# Substitutions in a nanobody against a DUF2695 protein

The target was a DUF2695 domain-containing protein from Pseudonocardiaceae.

Target sequence, possibly one domain of the protein: MSQDKARRKQLREAHKAAERDRRIALCPLTEQELADLVADLEAAVELHGCDHSTRFAEVWAAAHGRDWADLDEGLAELGGYCDCEISVNCDPDTVFGR

Starting nanobody, numbered sequentially along the chain: DVQLVESGGGSVQAGGSLRLSCAASGRTLDDYVMAWFRQAPGKEREFVVAIRWSSGRTSYADSVKGRFTISVDNAKDTVYLQMNSLKPEDTAVYYCAAFRRRRGGIPGESYWGLGTQVTVSS

Modelled complex:
Amino acid sequence: MSQDKARRKQLREAHKAAERDRRIALCPLTEQELADLVADLEAAVELHGCDHSTRFAEVWAAAHGRDWADLDEGLAELGGYCDCEISVNCDPDTVFGR
Amino acid sequence: DVQLVESGGGSVQAGGSLRLSCAASGRTLDDYVMAWFRQAPGKEREFVVAIRWSSGRTSYADSVKGRFTISVDNAKDTVYLQMNSLKPEDTAVYYCAAFRRRRGGIPGESYWGLGTQVTVSS
Repeated sequence: MSQDKARRKQLREAHKAAERDRRIALCPLTEQELADLVADLEAAVELHGCDHSTRFAEVWAAAHGRDWADLDEGLAELGGYCDCEISVNCDPDTVFGR
Repeated sequence: DVQLVESGGGSVQAGGSLRLSCAASGRTLDDYVMAWFRQAPGKEREFVVAIRWSSGRTSYADSVKGRFTISVDNAKDTVYLQMNSLKPEDTAVYYCAAFRRRRGGIPGESYWGLGTQVTVSS
């Protein structure tokens, strides 16, 4: 087996692990809280559409006693700038994925 | 660049306490999330806790919630991890990390310390 092929695989896996560690540290919610948020946003966007705001996520934050400014910043770091981006880019498997 | 130096690791009996420190130097930390990760032999590194420097907001892994407390001393650019009610399962090398948040098209940054050993005997 080529040492170069094995080394390239190790580097890719190390990079994936580092990116996951970073996403987990930057995520403002636990895995379960994030799953709950994403599920609510999916349902709300399906029913009402996405207007490219965070209106549904803000409702979720208020209902769960969370400060929206803190969540907004953390979700944006993960690629979630609106309700539909949060549901797609901040999905628990994406953020906490193995 | 940010340099991170952990200290305070050691050996304790189950039920005991330890306080880890992570001294940061090189830059102001206003845009950073500081975190502790840990790695036991033969396991993947796992998240323990994070604190957003500017706001003081925290996030804890479920396995340590209620037992571990993170705090900062802004004057010393130091992060602390108070570990209470320690269990043998907490045995690991503990790493301090600093993650600079993205802003205005500037890519994020990640820095890691070399780690400090925590050993909890039953």

Every structure and outcome here was predicted by computation, and none rests on a binding measurement.

## Round 1: F99I/S110N

Both substitutions fell in CDR3 of the starting nanobody, which served as the first template. Phe99 had packed against target Arg22, Ala25 and Leu26, and Ser110 had formed a hydrogen bond with that same arginine. The variant ranked far lower, and its binding pose could not be modelled with confidence. Isoleucine may have been a poor stand-in for a flat aromatic ring, but its effect could not be separated from that of Asn110.

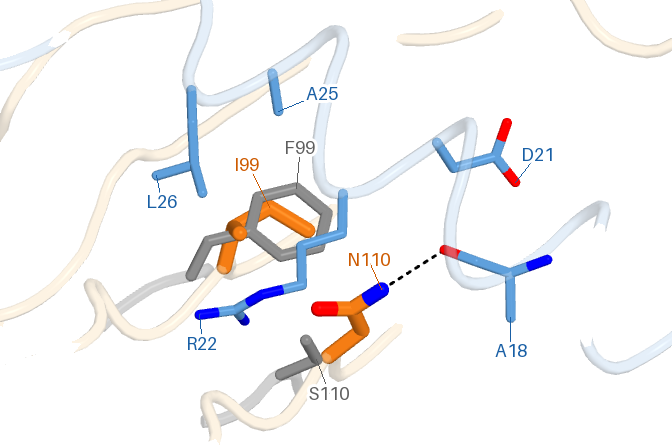
F99I/S110N near target Ala18, Asp21, Arg22, Ala25 and Leu26, with old side chains in gray, new ones in orange and target residues in blue. Each close-up shows one of several predicted models, with close polar atoms joined by dashes; a bond that most other predictions lack is treated as absent in the text.

## Round 2: S110Y

Tyrosine replaced Ser110, the small CDR3 residue hydrogen-bonded to target Arg22. Predicted affinity increased, and the variant became the template. Tyr110 lay against target Ala18, Glu19 and Arg22 and made a hydrogen bond to Glu19. Its ring probably helped by covering helical surface beyond the reach of serine. Other contacts changed too, with binder Arg52 gaining a salt bridge to target Glu77.

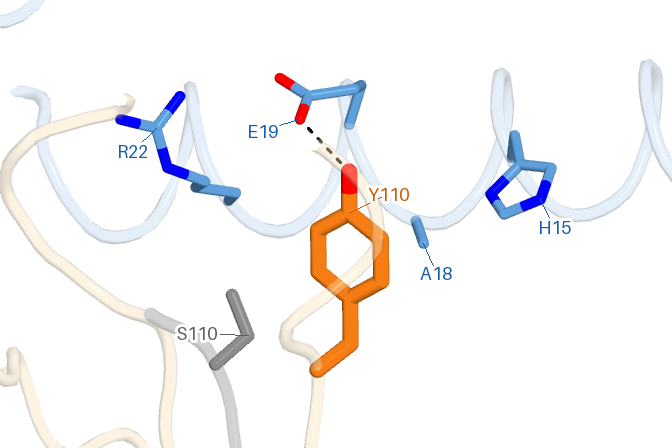
S110Y beside target His15, Ala18, Glu19 and Arg22.

## Round 3: R101A

Arg101 of CDR3, which formed salt bridges with target Glu73 and Glu77 and also packed against Glu77, was cut back to alanine. The result was greatly inferior by the score. Ala101 only grazed target Leu26 and Glu77, and binder Ser59 and Arg100 each lost a hydrogen bond to the target. In this template, the loop apparently gained nothing to offset the missing charge pairs.

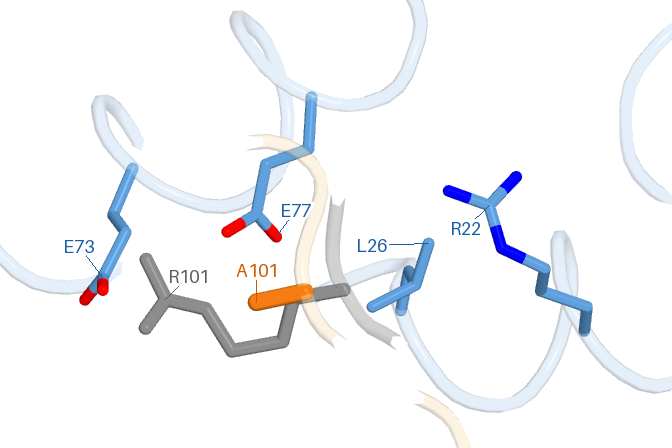
R101A among target Arg22, Leu26, Glu73 and Glu77.

## Round 4: R101Y/G108A

Tyrosine took the place of Arg101, the partner of target Glu73 and Glu77, while Gly108, a CDR3 residue with no lasting target contact, became alanine. Predicted affinity decreased sharply. Tyr101 rested on target Leu26, Glu73 and Glu77, and Ala108 on Arg22, but binder Arg52 lost its salt bridge to Glu77 and its hydrogen bond to the Leu26 backbone. The added packing seemingly failed to repay the lost polar contacts, though either substitution could have been responsible.

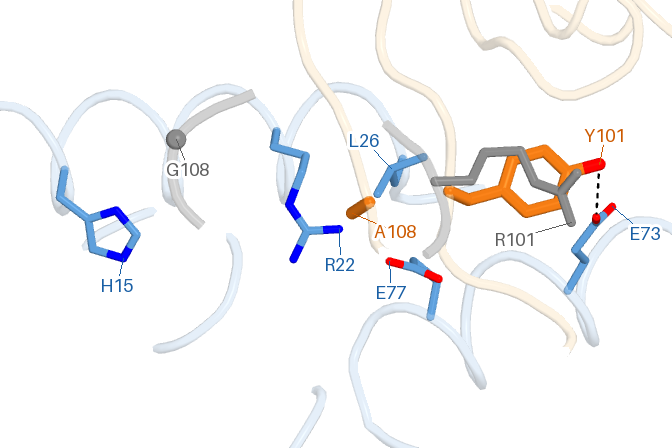
R101Y/G108A with target His15, Arg22, Leu26, Glu73 and Glu77.

## Round 5: S54R

Ser54 in CDR2, which had no persistent contact with the target, became arginine. This design ranked far below the template and yielded no reliable pose. Since the serine had no interaction to lose, the contacts did not explain the drop.

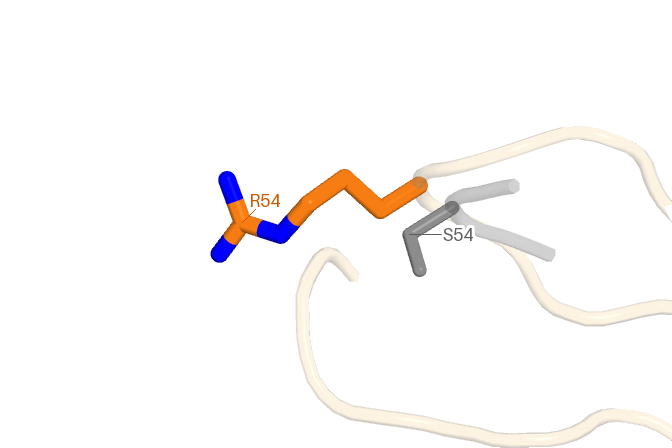
S54R, with no target residue close enough to be drawn.

## Round 6: Y110T

Threonine replaced Tyr110 of CDR3, which had packed against target Ala18, Glu19 and Arg22 and hydrogen-bonded to Glu19. The variant was inferior by the score. Thr110 merely brushed Arg22, and binder Arg52 lost its contacts with target Glu73 and Glu77. Serine and threonine both carry a hydroxyl, so the advantage of tyrosine probably lay in the size and reach of its ring.

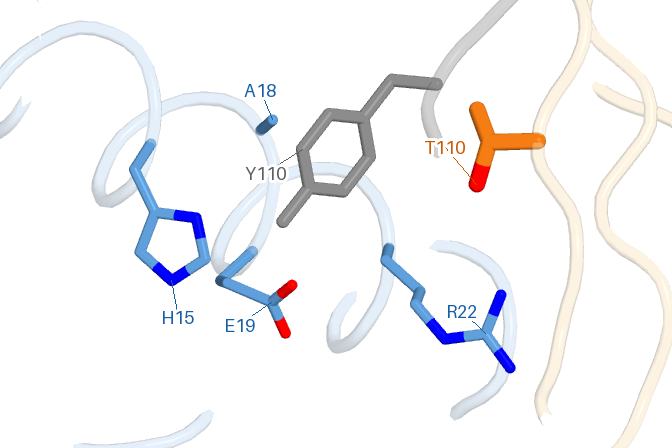
Y110T beside target His15, Ala18, Glu19 and Arg22.

## Round 7: R57D

This substitution reversed a charge in CDR2. Arg57 had formed salt bridges with target Asp70 and Glu73, packed on Ala69 and Asp70, and hydrogen-bonded to the Ala69 backbone. Predicted affinity decreased steeply, and no trustworthy pose emerged. The likely cause was repulsion, since the aspartate would have faced two target carboxylates.

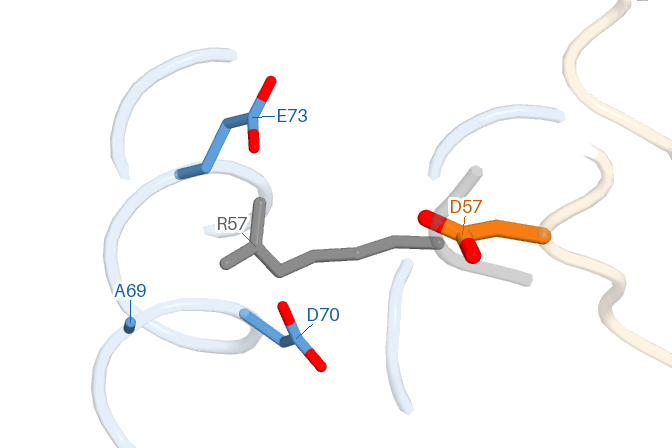
R57D near target Ala69, Asp70 and Glu73.

## Round 8: S55E/G108V

Ser55 in CDR2, in marginal contact with target Glu73, became glutamate, and Gly108 in CDR3, which held no regular contact, became valine. The pair ranked much lower, with the pose left uncertain. Glu55 may have been repelled by Glu73, or valine may have restricted a loop that relied on the flexibility of glycine. The round could not distinguish these explanations.

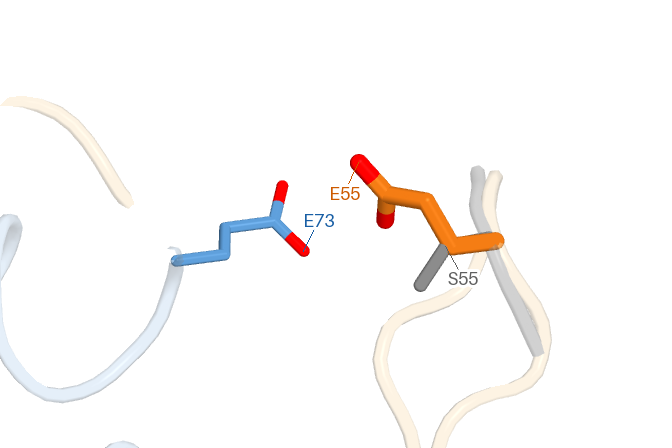
S55E near target Glu73, with the variant laid onto the template's pose.

## Round 9: A35M

Ala35 in CDR1, which lightly touched target Ala25, was enlarged to methionine. By the score, this was far inferior to the template. The nanobody shifted on the target, with Met35 now against Arg22. In the binder's framework, Arg45 lost its salt bridge to target Asp21, Glu44 lost one to target Arg98, and Phe47 moved from Ile24 to Asp21. The longer side chain probably found no room in the original arrangement and displaced the whole binding face.

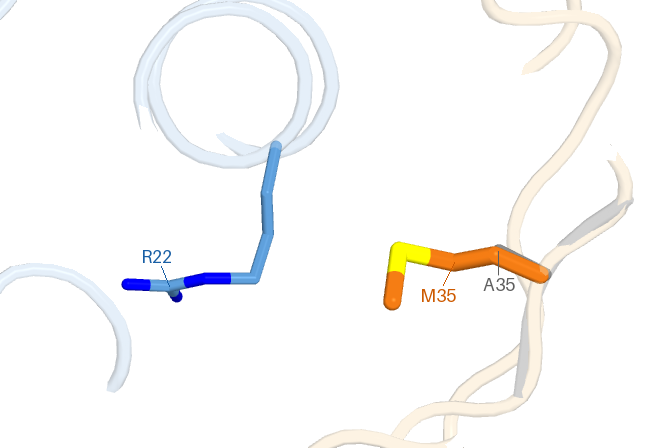
A35M beside target Arg22, with the old binder laid onto the new pose.

## Round 10: F99Y

A single hydroxyl was added to Phe99 of CDR3, whose ring packed against target Asp21, Arg22 and Ala25 in this template. Predicted affinity decreased greatly, and the complex could not be modelled reliably. Keeping the aromatic ring was not enough, which suggested a close-fitting site with no space or hydrogen-bond partner for the hydroxyl.

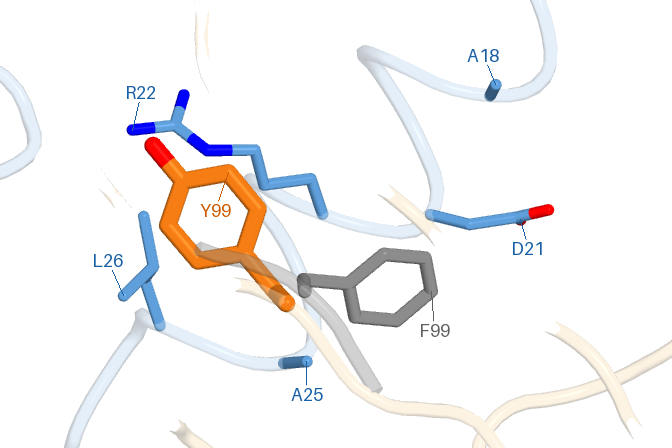
F99Y laid onto the template's pose, near target Ala18, Asp21, Arg22, Ala25 and Leu26.

## Round 11: S55D/F99I

Aspartate replaced Ser55 of CDR2, which skimmed target Glu73, and isoleucine replaced Phe99 of CDR3, which sat on target Asp21, Arg22 and Ala25. The variant ranked far lower and had no dependable pose. As in rounds 8 and 1, an acid near Glu73 and the loss of the ring were plausible liabilities, but neither substitution had been tested alone.

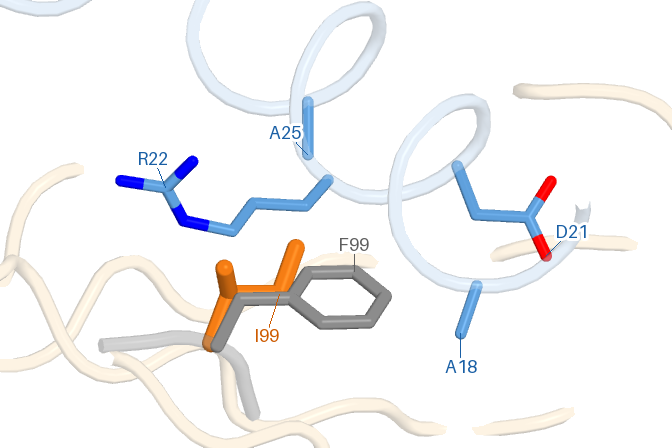
F99I laid onto the template's pose, near target Ala18, Asp21, Arg22 and Ala25.

## Round 12: R102P

Arg102 in CDR3, by now making only slight contact with target Arg22, became proline. The variant was superior by the score and took over as the template, carrying Tyr110 with it. Pro102 packed against target Arg22, Leu26 and Glu77, although binder Val33 lost contact with Leu26 and Tyr110 lost its hydrogen bond to Glu19. Proline may have helped by stiffening the loop, by supplying a compact nonpolar surface, or by removing a positive charge near Arg22.

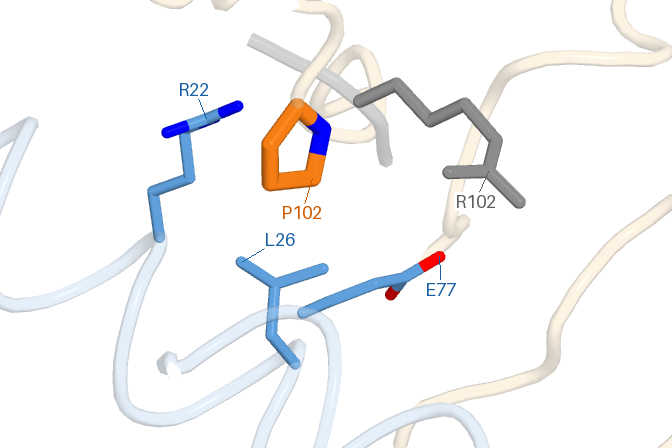
R102P among target Arg22, Leu26 and Glu77.

## Round 13: S54R

Arginine again replaced Ser54 of CDR2, which still had no stable target contact, this time in the template containing Pro102. Predicted affinity was essentially unchanged, and the template was kept. Arg54 made no lasting contact either. The contrast with round 5 suggested that the Pro102 design was more tolerant, though the contacts did not show why.

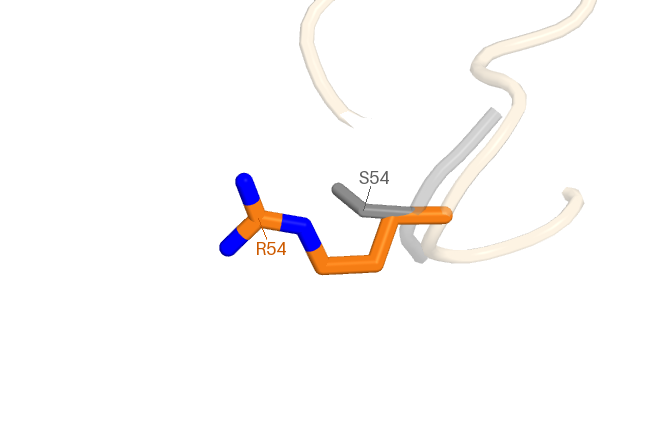
S54R, with no target residue near enough to appear.

## Round 14: R57S

Serine replaced Arg57 in CDR2, which packed on target Asp70, formed a salt bridge with it and hydrogen-bonded to the Ala69 backbone. The variant ranked about level with the template and was not adopted. Ser57 made a hydrogen bond to Asp70. A positive charge thus appeared dispensable here, and the drop in round 7 more likely reflected the added acid, although that round used an earlier template.

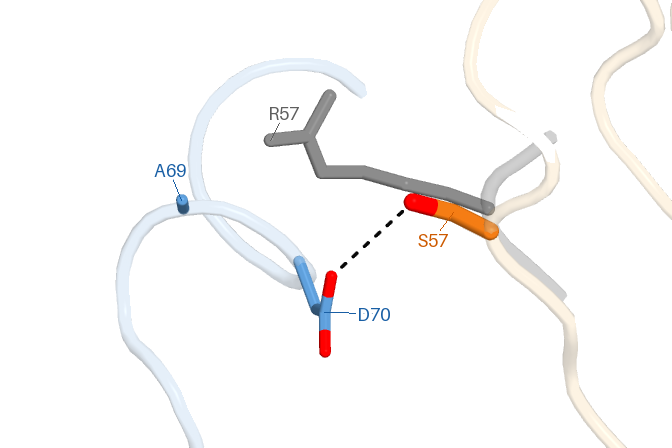
R57S beside target Ala69 and Asp70.

## Round 15: F99N

Phe99, the CDR3 ring resting on target Asp21, Arg22 and Ala25, was exchanged for asparagine. A large decrease in predicted affinity followed, and no credible pose was found. A small polar amide presumably could not cover the same stretch of helix. Together with the tyrosine result, this pointed to a need for both the shape and the nonpolar character of phenylalanine.

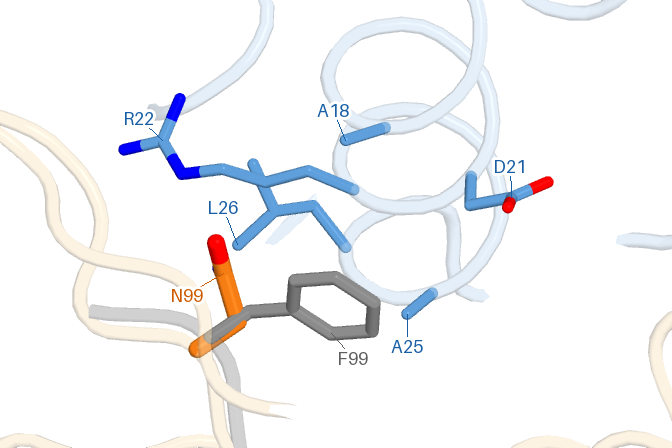
F99N laid onto the template's pose, near target Ala18, Asp21, Arg22, Ala25 and Leu26.

## Round 16: R57W

Tryptophan was placed at CDR2 position 57, where arginine contacted target Asp70 and the backbone of Ala69. This variant was far inferior by the score, and its placement on the target was uncertain. Because serine had been tolerated, the missing salt bridge was an unlikely explanation. The broad, rigid indole more probably crowded the target around Ala69 and Asp70.

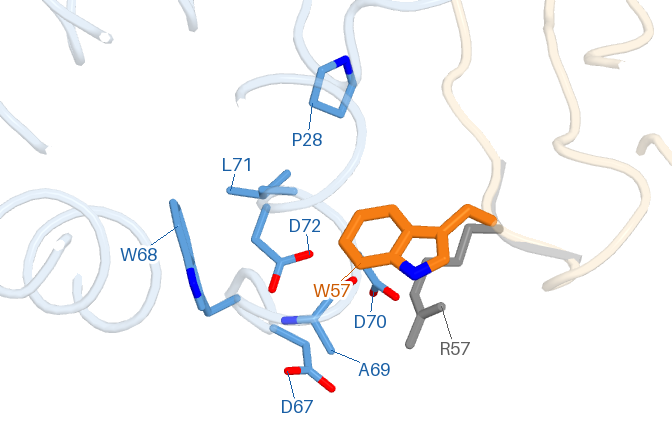
R57W laid onto the template's pose, near target Pro28 and the stretch from Asp67 to Asp72.

## Round 17: R57L

Leucine replaced the same CDR2 arginine, with its salt bridge to target Asp70 and hydrogen bond to the Ala69 backbone. The score did not meaningfully separate the two designs, so Arg57 stayed. Leu57 simply packed against Asp70. The position seemed to accept polar and nonpolar side chains alike, provided they were neither acidic nor as bulky as tryptophan.

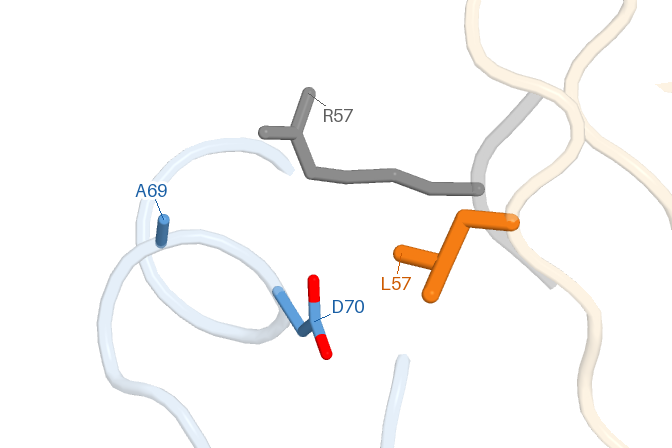
R57L beside target Ala69 and Asp70.

## Round 18: S54R/R101A

Two earlier substitutions were combined in the Pro102 template. Ser54 in CDR2 had no sustained target contact, while Arg101 in CDR3 formed salt bridges with target Glu73 and Glu77. The variant ranked higher and became the new template.

Arg54 remained out of steady contact, but Ala101 now packed against target Leu26 and Glu77, which Pro102 ceased to touch. Binder Val33 regained Leu26, Phe37 packed on target Ala25, and Glu109 made a backbone hydrogen bond with target Arg22. Since S54R alone had been neutral in round 13, R101A was the likelier contributor, though it was not tested alone in this template and the two may have cooperated. Proline may have shaped the loop so that alanine could settle against the target, as it had not in round 3.

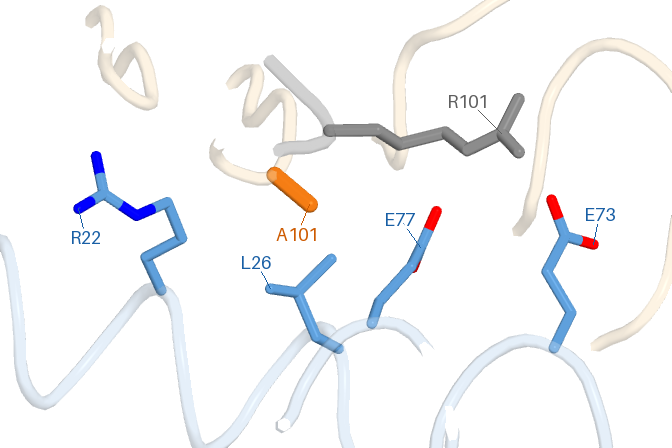
R101A among target Arg22, Leu26, Glu73 and Glu77.

## Round 19: A50M

Ala50 in CDR2, which packed against target Ala25, became methionine. Predicted affinity decreased drastically, no convincing pose was obtained, and the template was retained. Two alanines in contact leave little space between their backbones, so methionine probably held the surfaces apart, echoing A35M near the same target residue.

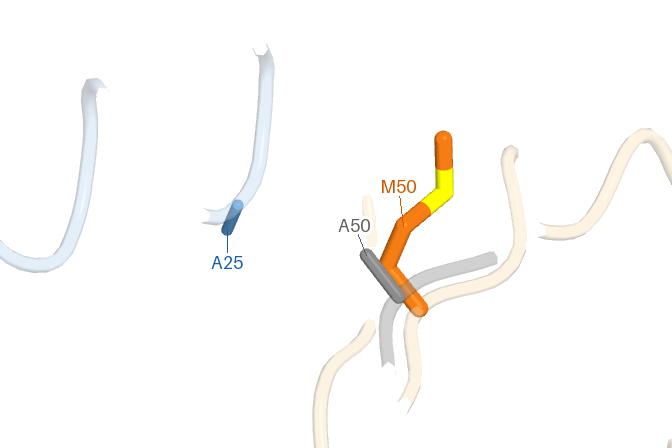
A50M beside target Ala25.

## What the target wants from a binder

The best design was that of round 18, which carried S54R/R101A/R102P/S110Y. It ranked far higher than the starting nanobody, and its interface was predicted with confidence.

Final sequence: DVQLVESGGGSVQAGGSLRLSCAASGRTLDDYVMAWFRQAPGKEREFVVAIRWRSGRTSYADSVKGRFTISVDNAKDTVYLQMNSLKPEDTAVYYCAAFRAPRGGIPGEYYWGLGTQVTVSS

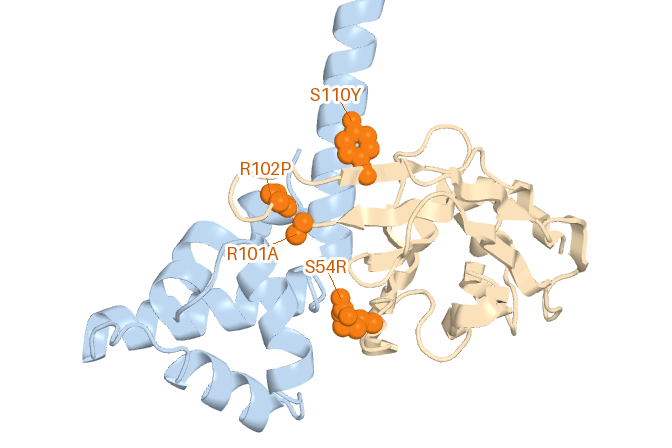
The whole final complex, with the target in pale blue, the binder in pale orange and the side chains that differ from the start as orange spheres.

The predictions favored close, largely nonpolar packing on the target's helical surface from Asp21 to Leu26. Binder Val33, Phe37, Phe47, Ala50 and Phe99 surrounded target Ala25, while Trp112 and a salt bridge from Arg45 engaged target Asp21. Phenylalanine was preferred at binder position 99, and alanine at 35 and 50. At 110, tyrosine outranked small hydroxyl-bearing residues, and in the final model it reached target His15 and Ala18.

Against the acidic patch of target Asp70, Glu73 and Glu77, the favored designs presented positive or neutral side chains. Binder Arg52, which was never varied, paired with both glutamates, while position 57 accepted arginine, serine or leucine. In CDR3, proline was favored at 102, and alanine at 101 only in the company of Pro102 and Arg54.

The predictions argued against added bulk near target Ala25, against replacing Phe99 even with tyrosine, and against aspartate or tryptophan at binder position 57. Acids at 55 and replacements for Gly108 also looked best avoided, though less certainly, because they were only tested alongside other substitutions.